User: The target is a PDZ domain-containing protein from Clupeocephala: MSKVIQKKNHWTTKVNECAVLKDARGDLNVQLLGGAENGEFAYIGQVNDGVVVYKNGKLTEGALILEVENLPISGLPLYDVQTVIKNCSGPIRLRTVRQGKR
The starting antibody Fv is: VH: QVQLVQSGGGVVQPRRSLRLSCAASGFTLRKEFIHWVRQAPGKGLEWVAVILGSSDRTYYADSVKGRFTVSRDNSKNTLYLQMNSLRAEDTSVYYCAREELFSTSPGGERPAIVTWGQGTLVTVSS VL: QPVLTQPPSASGSPGQRVTISCSGSSSDFEYADMNWYQQLPGTAPKLLIYSNNNRPSGVPDRFSGSKSGTSASLAISGLQSEDEAVYYCAAQGGLGKNAYVFGGGTKLTVL
Where do they meet?

Expert: The site is a target helix bearing D80, V84, K86 and N87, plus neighbouring loops. VH covers the helix and reaches the loop around L71, while VL Y31 lies against target L21, G90 and P91. Numbering is sequential along each chain. All structures and outcomes here are computed, and none has been confirmed by experiment.

User: What does the first trial, VH P106G, do?

Expert: It is predicted to bind more weakly. This CDR-H3 proline only grazes target R25, and the glycine variant has no reliable pose. Proline may matter more for stiffening the loop than for that contact.

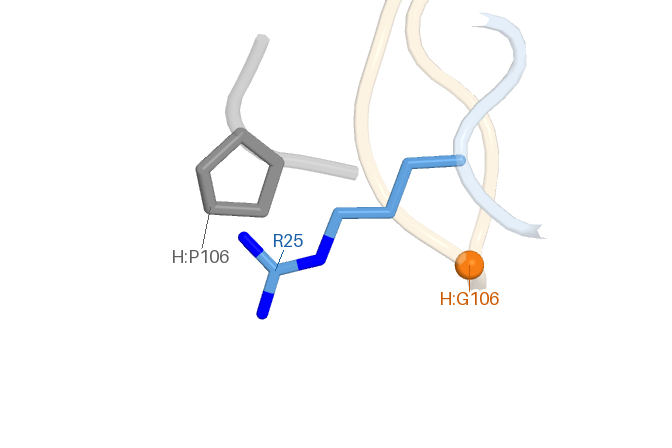
VH P106G on the earlier pose near target R25, with the old side chain gray, the new one orange and target residues blue. Each close-up shows one of several predicted models, with close polar atoms joined by dashes; the description keeps to bonds found in a majority of the models.

User: And VH E99L?

Expert: It is predicted to bind more tightly and becomes the running best. The CDR-H3 glutamate hydrogen-bonds to target N87, whereas leucine packs against it. The pose shifts: VH F33 and L52 leave target D80, F33 reaches N87, and VH P111 gains target C88. Removing a charge that is costly to bury may outweigh the lost hydrogen bond.

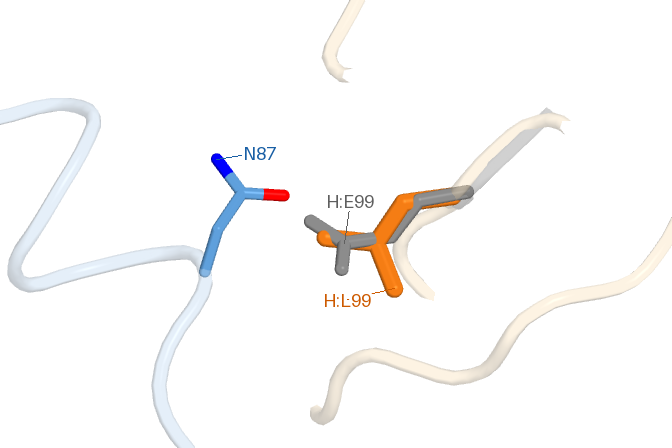
VH E99L beside target N87, with the old binder overlaid on the new pose.

User: What about VH P111L?

Expert: This is a far poorer predicted binder. The CDR-H3 proline rests against target N87, C88 and S89, and with leucine no dependable pose emerges. Leucine is also nonpolar, so the ring's shape or its hold on the backbone probably matters.

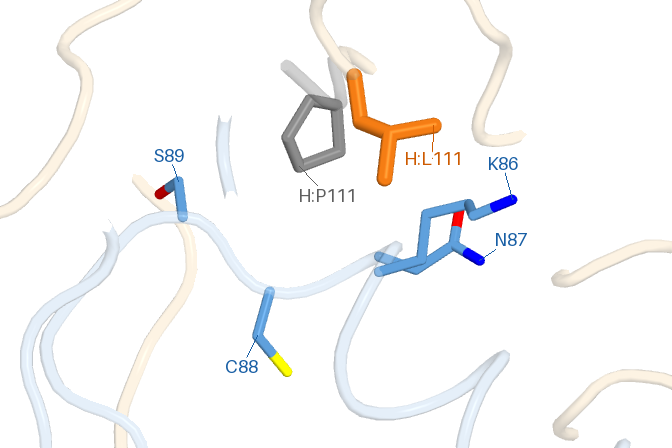
VH P111L on the earlier pose, with target K86, N87, C88 and S89.

User: How does VH R57F fare?

Expert: It is predicted to be neutral, so R57 stays. In CDR-H2, arginine packs against target L71. Phenylalanine extends this to P72 and L76, and VH Y59 gains a hydrogen bond to the L71 backbone. The ring suits this nonpolar patch, yet the added contacts bring no clear benefit.

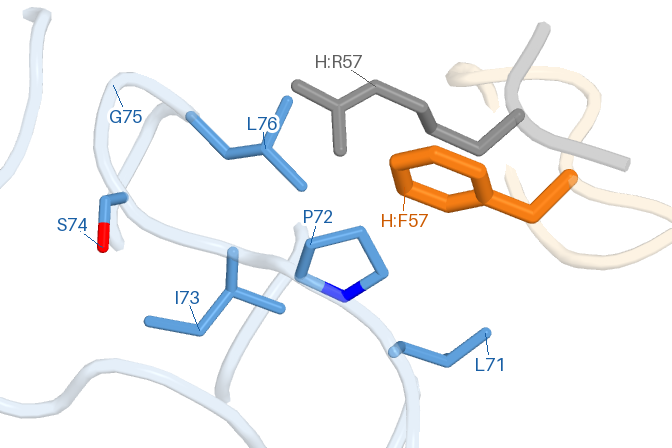
VH R57F beside target L71 through L76.

User: Suppose VH F33H and VH Y59I come together?

Expert: The pair is predicted to be deleterious. F33 in CDR-H1 lies on target V84 and N87, while Y59 in CDR-H2 brushes N70 and L71. The variant cannot be placed with confidence. Polar histidine may suit V84 less well, but the two effects cannot be separated.

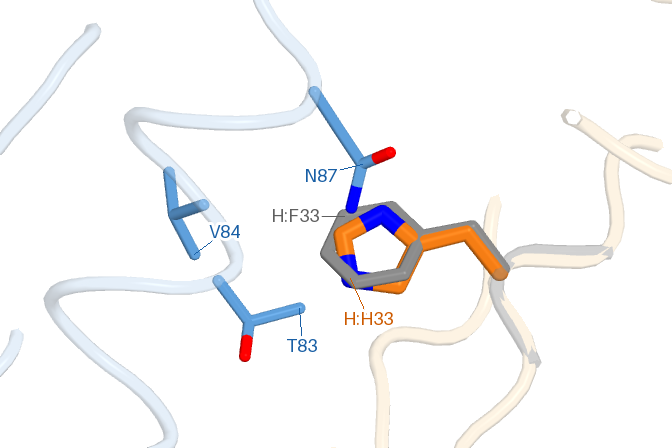
VH F33H with target T83, V84 and N87.

User: What happens with VH P111S?

Expert: Predicted binding is weaker. Where proline spans target N87 to S89, serine only skims N87. VL Q92 also loses its packing on target C88 and its hydrogen bond to the S89 backbone, suggesting that proline supports neighbouring contacts too.

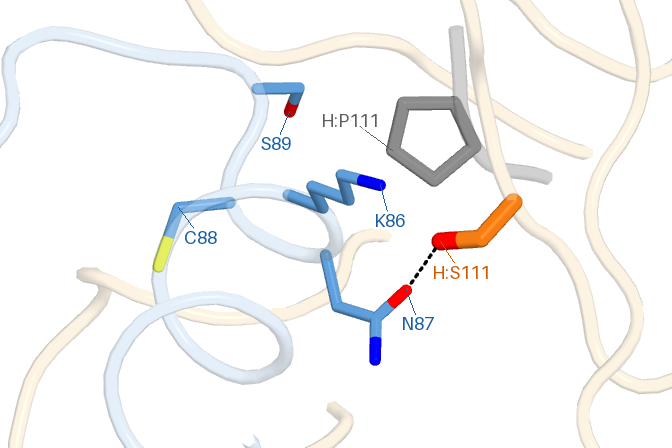
VH P111S with target K86, N87, C88 and S89.

User: And VH L101Y with VL Y31F?

Expert: Together they make a poorer predicted binder. Tyrosine at VH 101, in CDR-H3, keeps leucine's contacts with target K86 and N87. Phenylalanine at VL 31, in CDR-L1, retains target L21 and P91 but loses K55. Either the added bulk or the missing hydroxyl could be responsible.

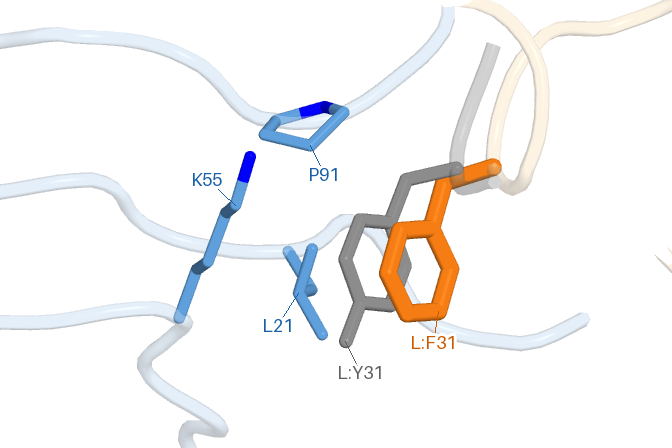
VL Y31F with target L21, K55 and P91.

User: What does VH L99F do?

Expert: It is predicted to bind more weakly. Both side chains pack against target N87. Elsewhere, VH S55 and Y59 gain hydrogen bonds while VH R57 leaves target L71. The larger ring may fit less well and nudge the binder aside.

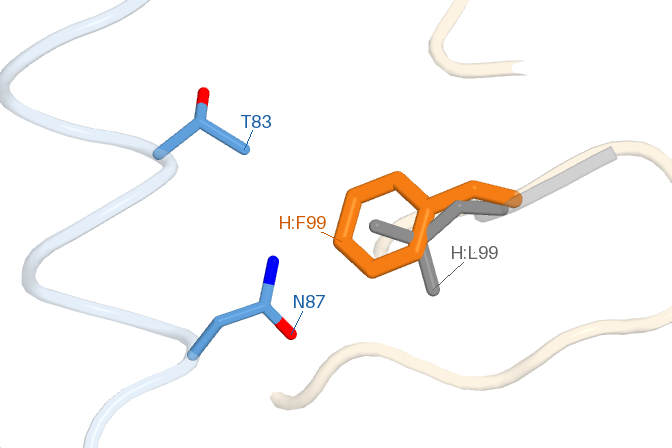
VH L99F with target T83 and N87, the old binder overlaid on the new pose.

User: How about VH L101V?

Expert: The substitution is predicted to be deleterious. Valine keeps leucine's contact with target K86 but loses N87, probably because it is shorter. New packing of VH E109 against K86 does not compensate.

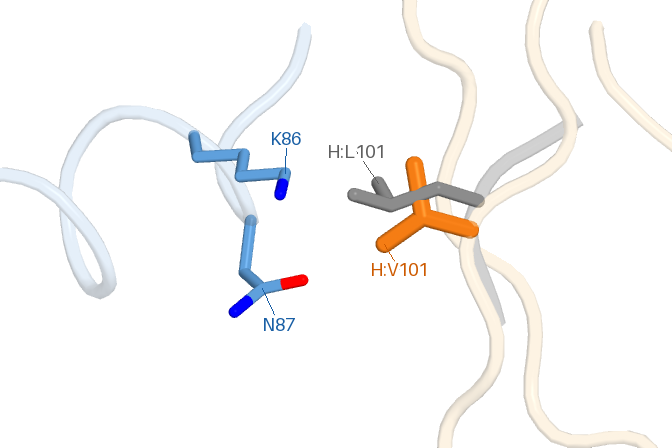
VH L101V with target K86 and N87.

User: What of VH Y59H with VH G108F?

Expert: This variant is predicted to bind much more weakly. Y59 lightly touches target N70 and L71, and G108 in CDR-H3 grazes R25. Afterwards the pose is uncertain. The loop may need glycine's flexibility, but such faint contacts explain little, and neither substitution is isolated.

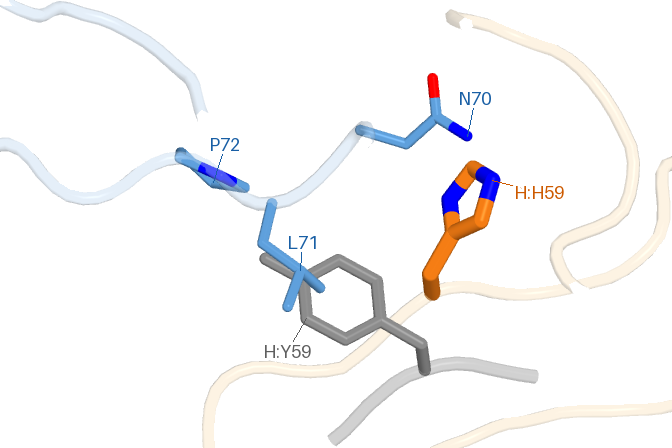
VH Y59H with target N70, L71 and P72.

User: And VL G93L?

Expert: It is a better predicted binder and becomes the running best, keeping VH L99. The CDR-L3 glycine has no consistent target contact, and leucine only brushes target E69 and R93. That hardly explains the gain, though leucine might steady the loop.

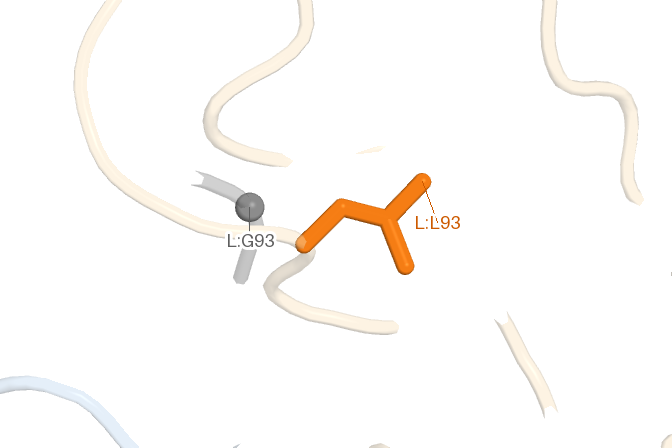
VL G93L, with no target residue close enough to be drawn.

User: What does VH P111L do in this background?

Expert: Again, it is predicted to be strongly deleterious. Proline's packing on target N87, C88 and S89 gives way to an unresolved pose, so the CDR-L3 change does not relieve the apparent need for the ring.

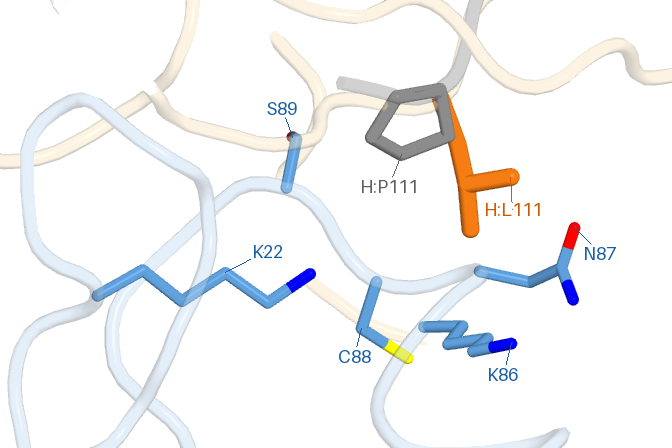
VH P111L on the earlier pose, with target K22 and K86 through S89.

User: How does VH I113L fare?

Expert: It is predicted to bind more weakly. Neither residue at this CDR-H3 position touches the target consistently, so the effect is presumably indirect. VH R57 moves from target L71 to L76, and VL L95 loses target E69. Isoleucine's branching may help position the loops.

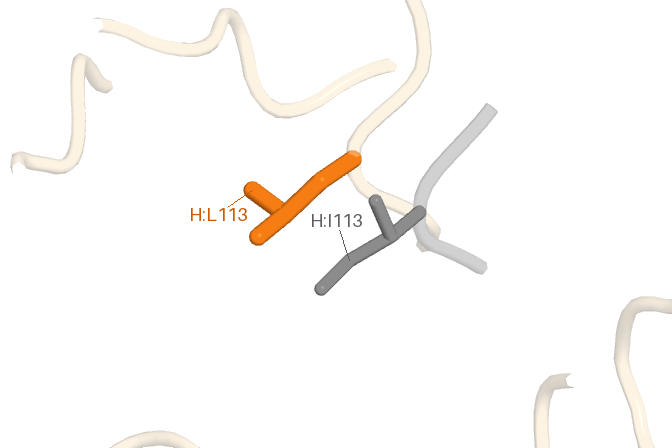
VH I113L, with no target residue close enough to be drawn.

User: What about VL L95F?

Expert: The result is a poorer predicted binder. In CDR-L3, leucine packs against target E69 and C88, whereas phenylalanine meets L71, V84 and N87. VH E109 gains a salt bridge to target K86, but VH R57 loses L71, VH P106 loses A24, and VH R110 loses its hydrogen bond to the S89 backbone. The ring seems to find new contacts at its neighbours' expense.

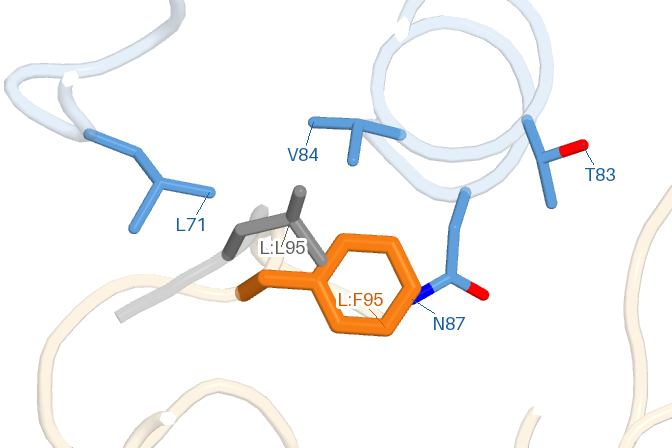
VL L95F with target L71, T83, V84 and N87, the old binder overlaid on the new pose.

User: And VH Y59H with VH L101F?

Expert: Predicted binding is far weaker. Y59 skims target N70 and L71, and L101 lies against K86, but the variant has no trustworthy pose. Both pairs containing Y59H suffer large losses, which casts suspicion on histidine without isolating it.

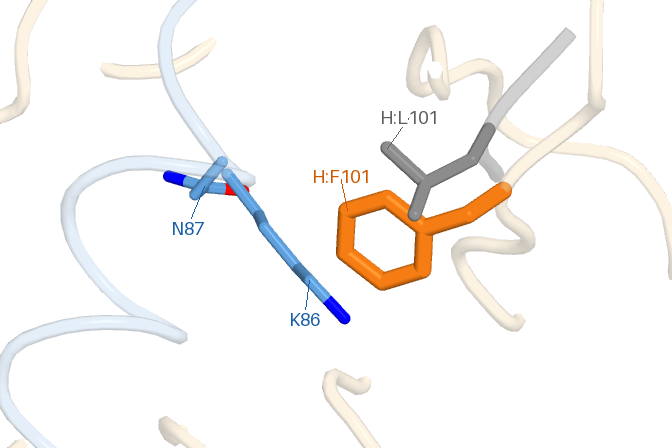
VH L101F with target K86 and N87.

User: What do VH G53P and VL A32Y do together?

Expert: They are predicted to be beneficial, and both join the running best. In CDR-L1, alanine only grazes target G90, while tyrosine packs against G90 and P91, a surface suited to a flat ring. In CDR-H2, glycine has no stable contact, while proline brushes target T83 and may stiffen the loop. VH L52 gains target L71, VH L101 regains N87, and VH Y59 hydrogen-bonds to the N70 backbone, although hydrogen bonds to target D80 and D23 disappear. Neither substitution can be credited alone.

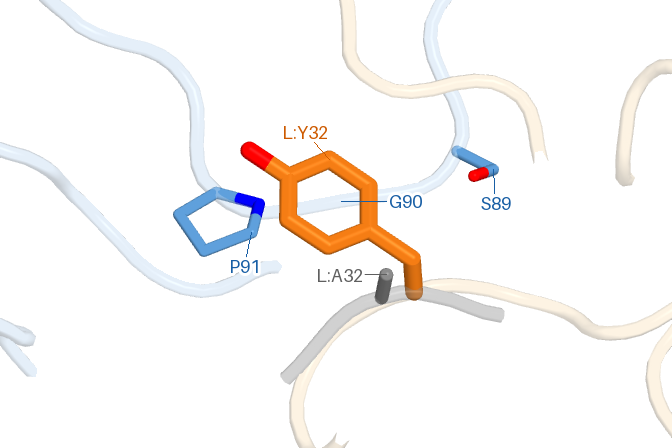
VL A32Y with target S89, G90 and P91.

User: What happens with VH P111A?

Expert: It is predicted to bind much more weakly. Alanine gives up proline's packing on target N87 to S89 and merely grazes K86. The pose shifts, with VH L52 and R57 leaving target L71 and L52 moving to D80 and V84. A small nonpolar side chain apparently cannot replace the ring either.

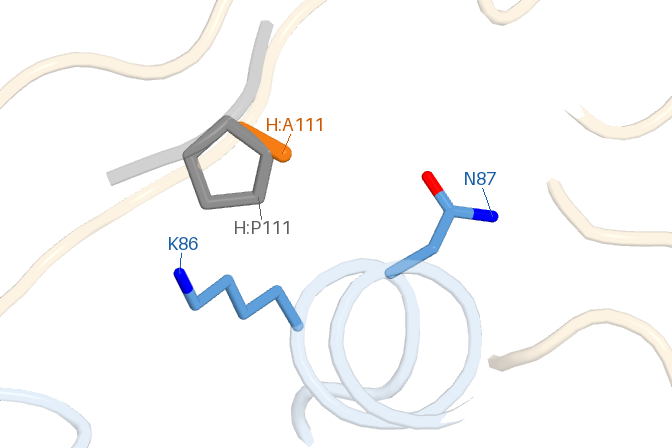
VH P111A with target K86 and N87, the old binder overlaid on the new pose.

User: And VH L101E?

Expert: It is a poorer predicted binder. Glutamate keeps the packing on target K86 and adds a salt bridge, but loses N87. VH F33 also leaves target V84, and VH L52 and R57 leave L71. An exposed charge pair seems a poor trade for leucine's fit.

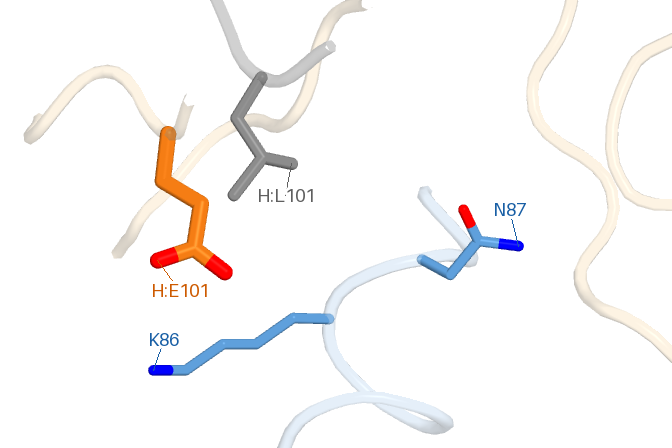
VH L101E with target K86 and N87.

User: Which design is best overall?

Expert: The one carrying VH G53P, VH E99L, VL A32Y and VL G93L. It is predicted to bind far more tightly than the start, with a moderately confident modelled interface.
Its sequence is: VH: QVQLVQSGGGVVQPRRSLRLSCAASGFTLRKEFIHWVRQAPGKGLEWVAVILPSSDRTYYADSVKGRFTVSRDNSKNTLYLQMNSLRAEDTSVYYCARLELFSTSPGGERPAIVTWGQGTLVTVSS VL: QPVLTQPPSASGSPGQRVTISCSGSSSDFEYYDMNWYQQLPGTAPKLLIYSNNNRPSGVPDRFSGSKSGTSASLAISGLQSEDEAVYYCAAQLGLGKNAYVFGGGTKLTVL

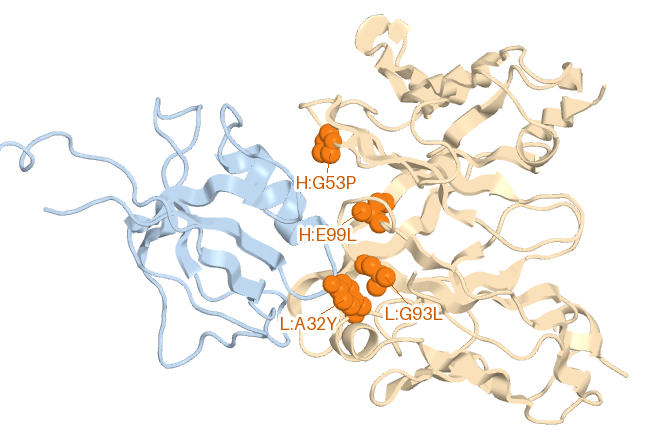
The whole final complex, with the target pale blue, the binder pale orange and side chains that differ from the start as orange spheres.

User: What does this target want from a binder?

Expert: The predictions favor close, mostly nonpolar packing around target K86 to S89: proline at VH 111 and leucine at VH 99 and 101, with VH F33 on V84 and N87. VL Q92 and VH R110 add hydrogen bonds to that stretch's backbone. On one flank, the best design sets tyrosines at VL 31 and 32 against target P91. On the other, it places VL L95 on target E69, and VH L52, R57 and Y59 along N70 and L71, though the tyrosines' individual contributions are untested. Leucine at VL 93 and isoleucine at VH 113 are also favored, probably for loop shape.

The predictions argue against replacing VH P111 or P106, putting phenylalanine at VH 99 or VL 95, shortening VH L101, or placing glutamate at VH 99 or 101, even where it offers a hydrogen bond or salt bridge.